Q: The target is pyridoxamine 5'-phosphate oxidase from Streptomyces.

Target sequence: MFQNDAFRALDRQECLRLLAKVPVGRVVYTRQALPAVLPINFALDTDASVLLHTSPDSDLVRAIDGVVVAFEADEFDAATRSGWSVVVTGRATLVTDPVENERLSQIGPSSWMPLRDPVFVRIESEMVTGRELRGTRATR

Starting minibinder: SELEEEIDRLVEALGDLVDTDQILRIMLEENAGDEEKQEEIRTARRKTLYAITATLKALAEVLDAMKKEAEENN

Co-folded model of the target and the binder:
């Protein structure tokens, strides 16, 4: 690879570290044959899977349970045109095991206001890819 | 293998499409007062999102095929 350009590919460990810095990402999925994007609060579990902690919108869970989805998070500074984006691609599953639900409820991020009826969805981190955009210094 | 090469191509395409959607989201913010420009950006975004979901479907099929191949090589 001979690129000396504005971006650099990130390895898995770098991607996971960056994901831990932000509380919100977005799920891209298919709903009723149409693309949908949902911004959503998330955290990483100890096995590096993505945990979605969502409002009681059962339509999301029904659309993505058992399906391969993309989850994306980023942090971009428009002034310097620099930042990063990470995509986790993997199968999403509704967490139904009561023991697991209790564990996740105790781990759950405190960054969001309490949800009335929280639903946990796990996205396996089957593929984790990321890119870093370097700032304007590289453009001279 | 051919399946691994196909995954690499699909992952690269997905990355490019996600980058495009990120830029379009920024452009929506930068053009908040211009409804005509907003609609142009939303149209481009819808096309990009369609391509993303098509790519995810293709990735799911290749991943399933690789899983079957691994099981048959037991």
């Amino acid at each position: 690879m001979f690129q000396n350009d504005a971006f650099r590919a990130l390895d898995r460990q770098e991607c996971l570290r960056l994901l831990a810095k932000v509380p919100v990402g977005r799920v891209v999925y298919t709903r009723q044959a149409l693309p949908a994007v949902l911004p959503i609060n998330f955290a990483l579990d100890t096995d590096a899977s993505v945990l979605l902690h969502t409002s009681p919108d059962s339509d999301l869970v029904r659309a993505i349970d058992g399906v391969v989805v993309a989850f994306e998070a980023d942090e971009f500074d428009a002034a310097t045109r620099s930042g990063w984006s990470v995509v986790v691609t993997g199968r999403a599953t509704l967490v139904t095991d009561p023991v697991e639900n209790e564990r996740l409820s105790q781990i759950g991020p405190s960054s969001w206001m309490p949800l009335r009826d929280p639903v946990f969805v796990r996205i396996e981190s089957e593929m984790v890819t990321g890119r870093e955009l370097r700032g304007t210094r590289a453009t001279r | 293998s051919e399946l691994e090469e196909e995954i690499d191509r699909l992952v690269e395409a997905l990355g490019d499409l996600v980058d495009t959607d990120q830029i379009l989201r920024i452009m929506l913010e930068e053009n908040a007062g211009d409804e005509e420009k907003q609609e142009e950006i939303r149209t481009a975004r819808r096309k990009t999102l369609y391509a993303i979901t098509a790519t995810l479907k293709a990735l799911a099929e290749v991943l399933d095929a690789m899983k079957k191949e691994a099981e048959e090589n037991n």

A: All structures and binding changes here are computed predictions, not laboratory measurements.

Q: Is the binder replacement E30R a gain, a loss or neutral for binding?

A: A large predicted loss. Glu30, on the binder's first helix, only grazes target Ala78, and with arginine the binder has no reliable placement. That slight contact doesn't explain the loss, though the charge reversal may matter.

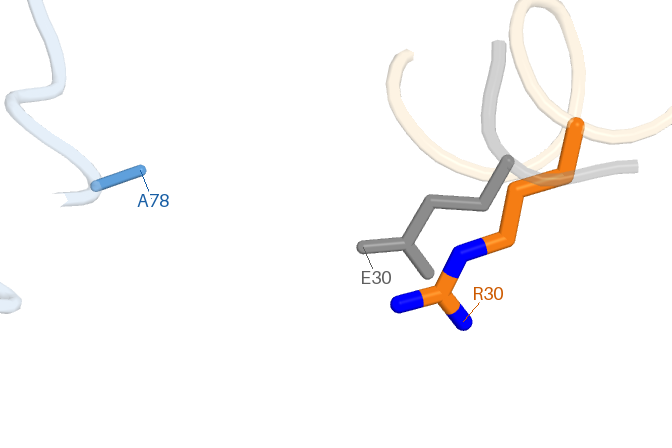
E30R beside target Ala78, with the old side chain gray, the new one orange and target residues blue. Throughout, dashed lines are the polar contacts of just the one model drawn; some don't hold up in repeat predictions, and the text doesn't count them.

Q: What is the expected outcome of Q22F?

A: Probably much improved binding. Gln22, on the first helix, hydrogen-bonds to target Asp74. Phenylalanine gives up that bond but lies against target Asp74, Phe76, Trp84 and Ser85, while binder Ile23 gains contact with target Phe7. This partly aromatic patch seems to reward broad nonpolar contact. The mutant becomes the running best.

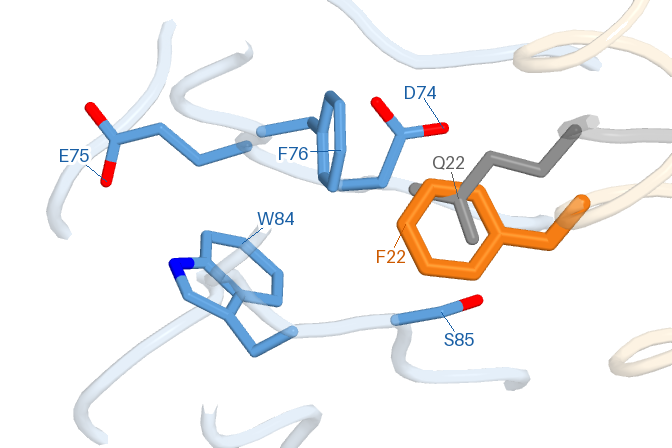
Q22F with target Asp74, Phe76, Trp84 and Ser85.

Q: Would I regret ordering L56A?

A: Probably; predicted binding gets far worse. Leu56, on the second helix, rests on target Val69 and Ala70. Alanine presumably cannot fill that space, and no dependable complex emerges.

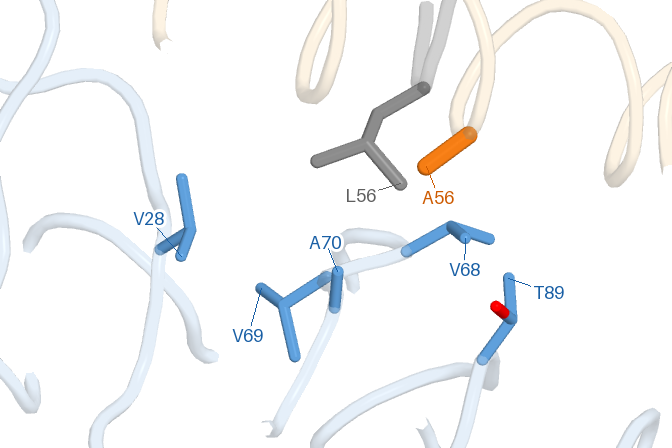
L56A with target Val68, Val69 and Ala70.

Q: Do I7K, L49Y and A60G together make it bind better?

A: No, predicted binding stays about the same. Lys7 leans on target Met127, which isoleucine only brushed. Tyr49 keeps leucine's contacts with target Pro35 and Val37 and adds Val28, while Gly60 loses most of alanine's contact with target Val68. Gains and losses may cancel, and none of these replacements is kept.

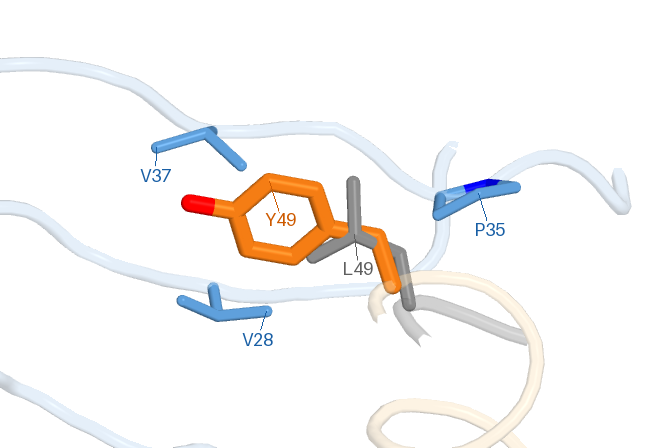
L49Y with target Val28, Pro35 and Val37.

Q: Does L49K weaken or strengthen the association?

A: It is predicted to weaken it greatly. Leu49, on the second helix, covers target Pro35 and Val37, whereas the lysine mutant has no convincing bound arrangement. Burying a charge against these nonpolar strand residues is probably costly.

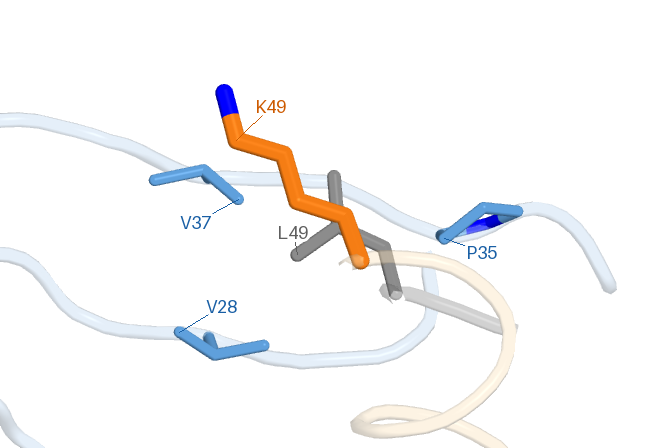
L49K with target Val28, Pro35 and Val37.

Q: How would you label V18F: gain, loss or neutral?

A: A predicted gain. In the running best, Val18 on the first helix touches target Val87. Phenylalanine keeps that contact and reaches target Val28, Ala70 and Glu72, apparently filling room over the strands that valine leaves empty. It is carried forward with Q22F.

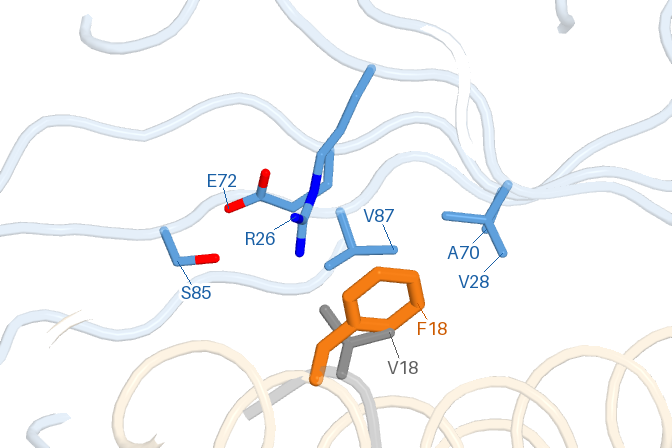
V18F with target Val28, Ala70, Glu72 and Val87.

Q: What should I expect from L59I?

A: Probably unchanged binding, by the prediction. Both isomers sit against target Met127 from the second helix, offering similar nonpolar bulk. The running best keeps leucine.

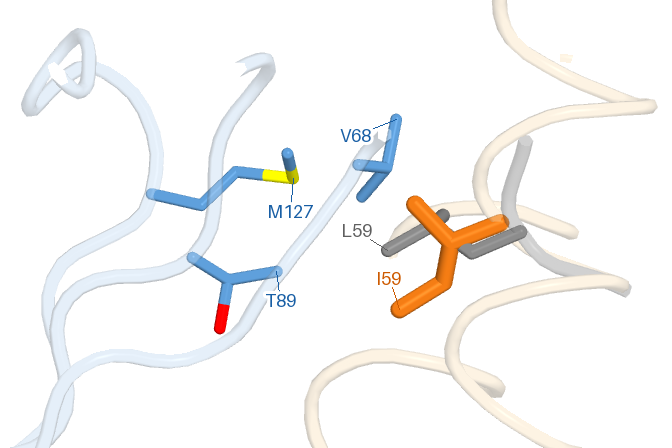
L59I with target Val68, Thr89 and Met127.

Q: Would I regret combining G15A, Y50F and L59I?

A: No, modelled binding improves. Ala15 settles against target Thr129, which glycine hardly reached, and alanine generally favors a helix. Phe50 retains tyrosine's contacts with target Leu34 and Pro35, and Ile59 stays on target Met127. Binder Glu12 also gains a salt bridge to target Arg131, and binder Ile26 meets target Arg81. L59I alone was neutral, but the credit cannot be assigned to any one replacement. All three join the running best.

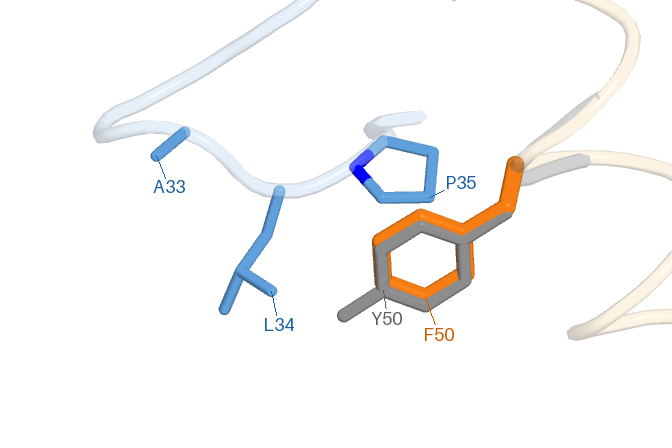
Y50F with target Ala33, Leu34 and Pro35.

Q: Does a mutant with T20P, M27K and A60N bind better?

A: No, it is predicted to bind worse. Pro20 keeps threonine's contact with target Phe2, and Lys27, like methionine, only skims target Arg81. Asn60 stays against target Val68 and adds a hydrogen bond to its backbone. However, binder Glu12, Phe22 and Ile26 lose their respective contacts with target Arg131, Leu133 and Arg81. Proline may distort the first helix, though its effect isn't isolated.

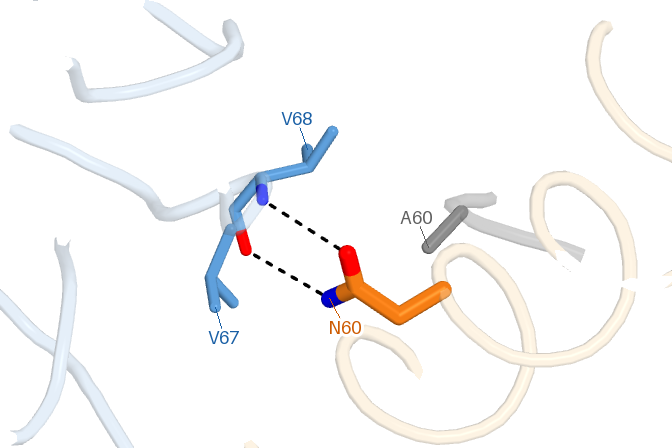
A60N with target Val67 and Val68.

Q: Do L49F, L56H and K57E together strengthen or weaken the association?

A: They weaken it in the prediction. Phe49 adds target Val28 to leucine's contacts. His56 loses leucine's contact with target Ala70 but hydrogen-bonds to the backbone of target Val28 and Val68. Glu57 bonds to target Thr30, where lysine had no steady partner. The new bonds may not repay burying polar groups, but no single replacement can be blamed.

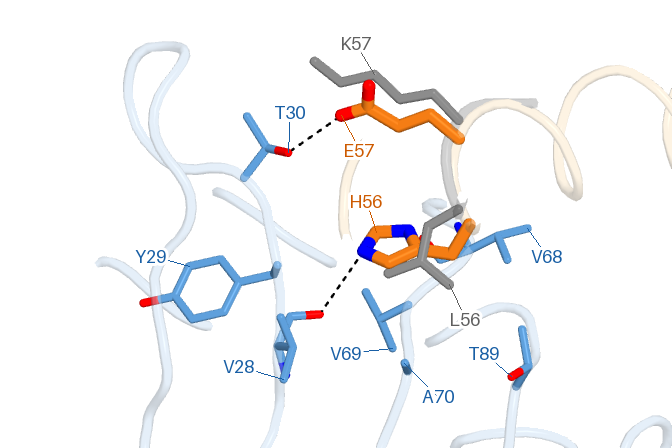
L56H and K57E with target Val28, Thr30, Val68 and Val69.

Q: Gain, loss or neutral for F22M with E29I and F50H?

A: Neutral, as computed. Met22 holds on to target Phe76, Gly83 and Leu133 but loses the ring's other contacts. Ile29 touches target Phe76 and Ala78 as glutamate did, and His50 keeps target Pro35 while losing Leu34. Nonpolar methionine may be an adequate substitute, or another replacement may compensate. The running best stands.

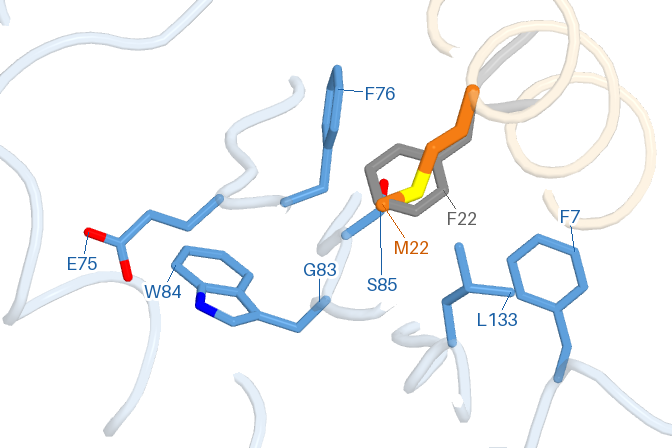
F22M with target Phe76, Gly83 and Leu133.

Q: What is the likely outcome of F22K?

A: Diminished binding is expected. Lysine reaches target Phe7 and Phe76 but gives up the ring's contacts with Asp74, Gly83, Trp84, Ser85 and Leu133. Binder Arg25 and Ile26 lose contacts too. As with glutamine, a polar tip seems a poor match for this patch.

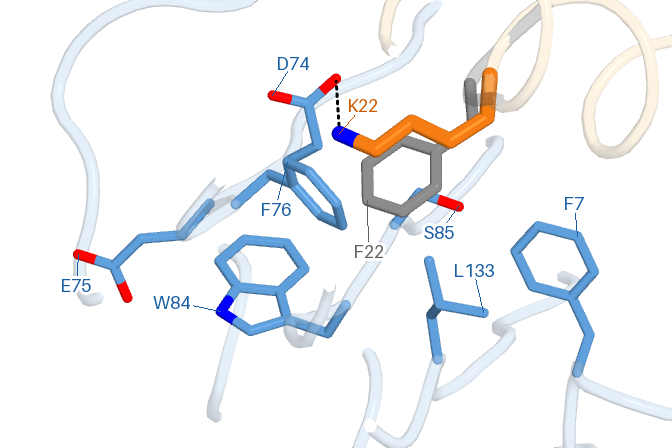
F22K with target Phe7, Phe76, Trp84 and Leu133.

Q: Is R25Y an order I'd regret?

A: Probably; computed binding gets worse. Arg25, on the first helix, forms salt bridges with target Glu72 and Asp74 and lies against Phe76. Tyrosine loses the bridges and scarcely reaches Phe76. The charge pairing appears to outweigh any repulsion from nearby target Arg26.

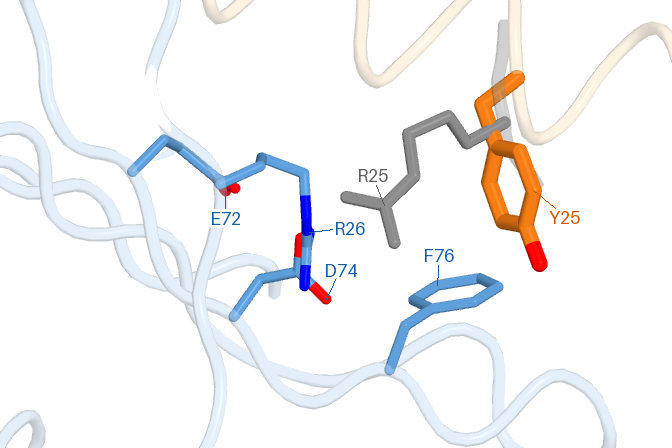
R25Y with target Arg26, Glu72, Asp74 and Phe76.

Q: Does L56M improve binding?

A: No, modelled binding stays about the same. Methionine keeps leucine's contacts with target Val69 and Ala70 and adds Val28, while binder Thr53 loses target Tyr29. A flexible nonpolar chain of similar size seems to fit, but the running best retains leucine.

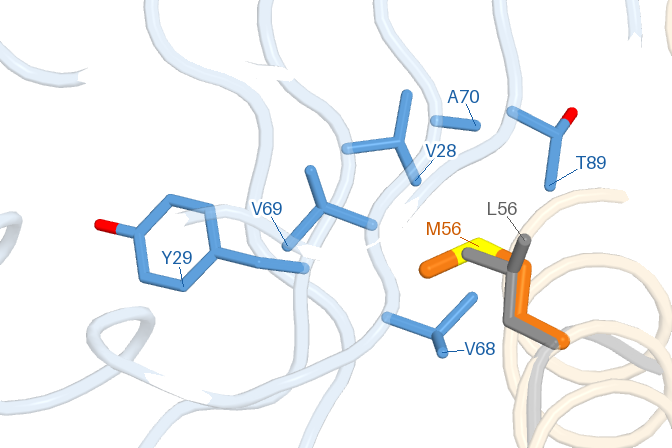
L56M with target Val28, Val69 and Ala70.

Q: Does A15Q weaken or strengthen the association?

A: It is predicted to do neither. Ala15 simply touches target Thr129, while glutamine hydrogen-bonds to it and to the backbone of target Gly130, and reaches target Arg131. Meanwhile binder Arg25 loses its salt bridge to target Glu72. That loss, or the cost of stripping water from glutamine, may offset the new bonds. Alanine stays.

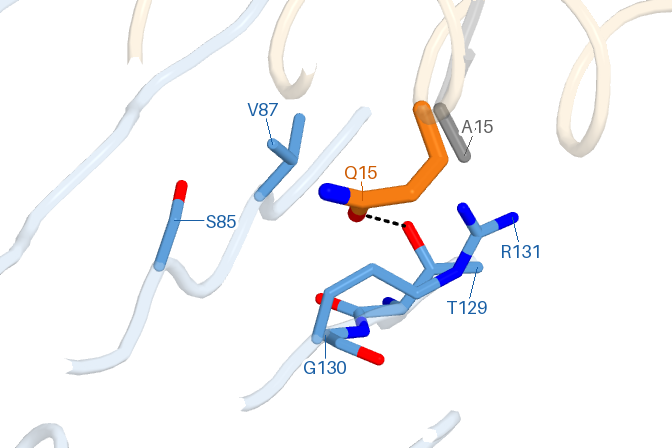
A15Q with target Thr129, Gly130 and Arg131.

Q: Is L56W a gain, a loss or neutral?

A: A large computed loss. Tryptophan keeps target Val69 but leaves Ala70 for Tyr29, Val67 and Val68. Binder Leu14, Ala15 and Thr53 lose their respective contacts with target Thr89, Thr129 and Tyr29. With both helices affected, the bulky ring may be wedging the binder away.

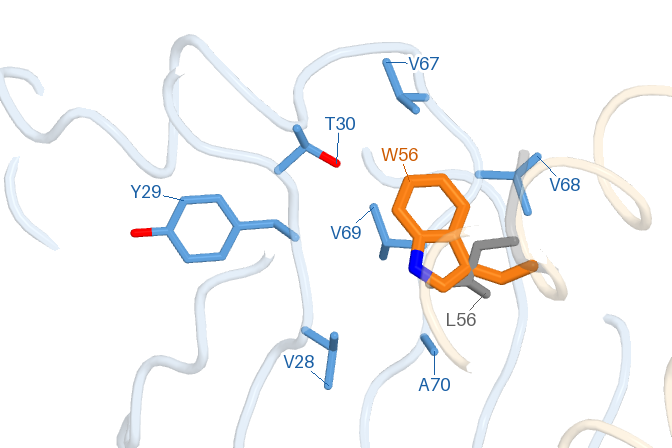
L56W with target Tyr29, Val67, Val68, Val69 and Ala70.

Q: What is expected of R25L, E29N and L63G together?

A: Probably much diminished binding. Leu25 loses arginine's salt bridges to target Glu72 and Asp74, Asn29 loses glutamate's contacts with target Phe76 and Ala78, and Gly63 gives up leucine's light touch around target Val68 and Met127. None holds a steady contact, and glycine may also loosen the second helix. The result agrees with R25Y, though each replacement's share is unknown.

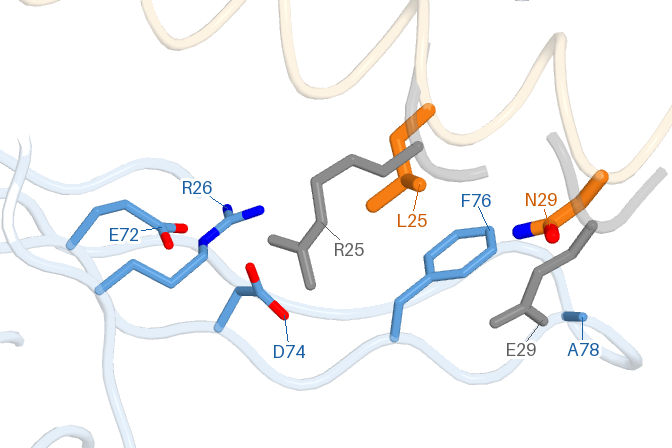
R25L and E29N with target Glu72, Asp74, Phe76 and Ala78.

Q: Does I23M make the binder hold the target better?

A: No, predicted binding is about the same. Ile23, on the first helix, contacts target Phe2 and Phe7, and methionine extends this to target Arg81 and Leu133. The added contacts bring no evident benefit, so isoleucine stays.

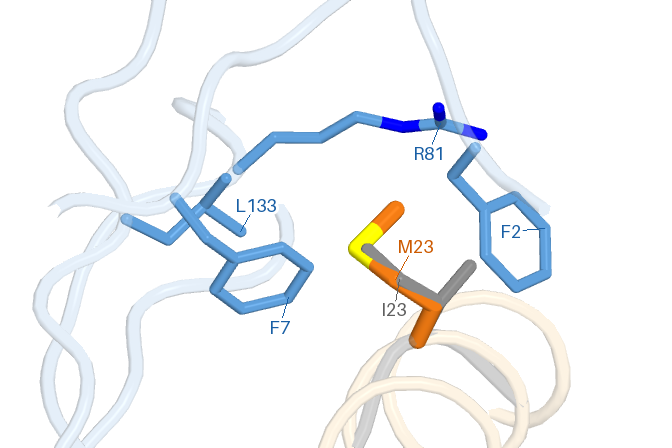
I23M with target Phe2, Phe7, Arg81 and Leu133.

Q: Which design is best overall?

A: The one carrying G15A, V18F, Q22F, Y50F and L59I. Its predicted binding is far better than the starting design's, and its interface is modelled with confidence.

Its sequence: SELEEEIDRLVEALADLFDTDFILRIMLEENAGDEEKQEEIRTARRKTLFAITATLKAIAEVLDAMKKEAEENN

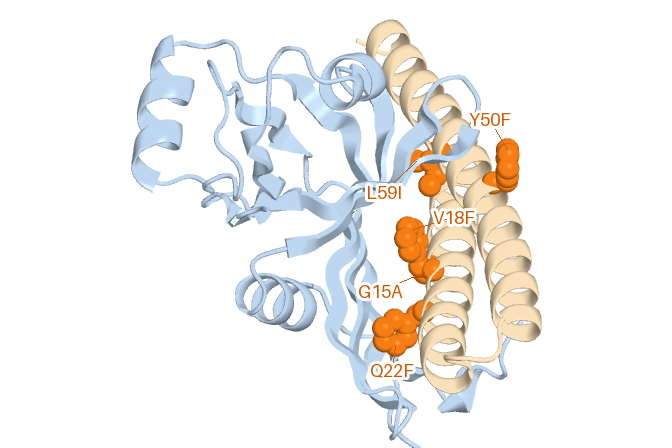
The whole final complex, with the target pale blue, the binder pale orange and side chains that differ from the start as orange spheres.

Q: What does this target want from a binder?

A: The predictions favor nonpolar coverage of the target's strands by both helices. On the binder's first helix, the clearest gains come from Phe18, over target Val28, Ala70 and Val87, and Phe22, among target Phe7, Phe76 and Trp84. Methionine at 22 is tolerated in one combination. On the second helix, position 56 suits a medium nonpolar chain such as leucine or methionine, and position 49 suits an uncharged, largely nonpolar one against target Pro35 and Val37. Ala15, Phe50 and Ile59 are favored as a group.

Around this core, the predictions favor complementary charges, especially binder Arg25 against target Glu72 and Asp74. In the final design, binder Glu30 pairs with target Arg81, which may be why arginine fares badly at 30. Binder Glu12, Asp16 and Asp19 pair with target Arg131, and binder Asp64 with target Arg91, though no mutant replaces these residues.

The predictions argue against lysine at binder positions 22 or 49, a very small or very bulky residue at 56, removing the charge at 25 or reversing it at 30, and possibly proline within the first helix. Extra hydrogen bonds or contacts do not by themselves ensure better predicted binding.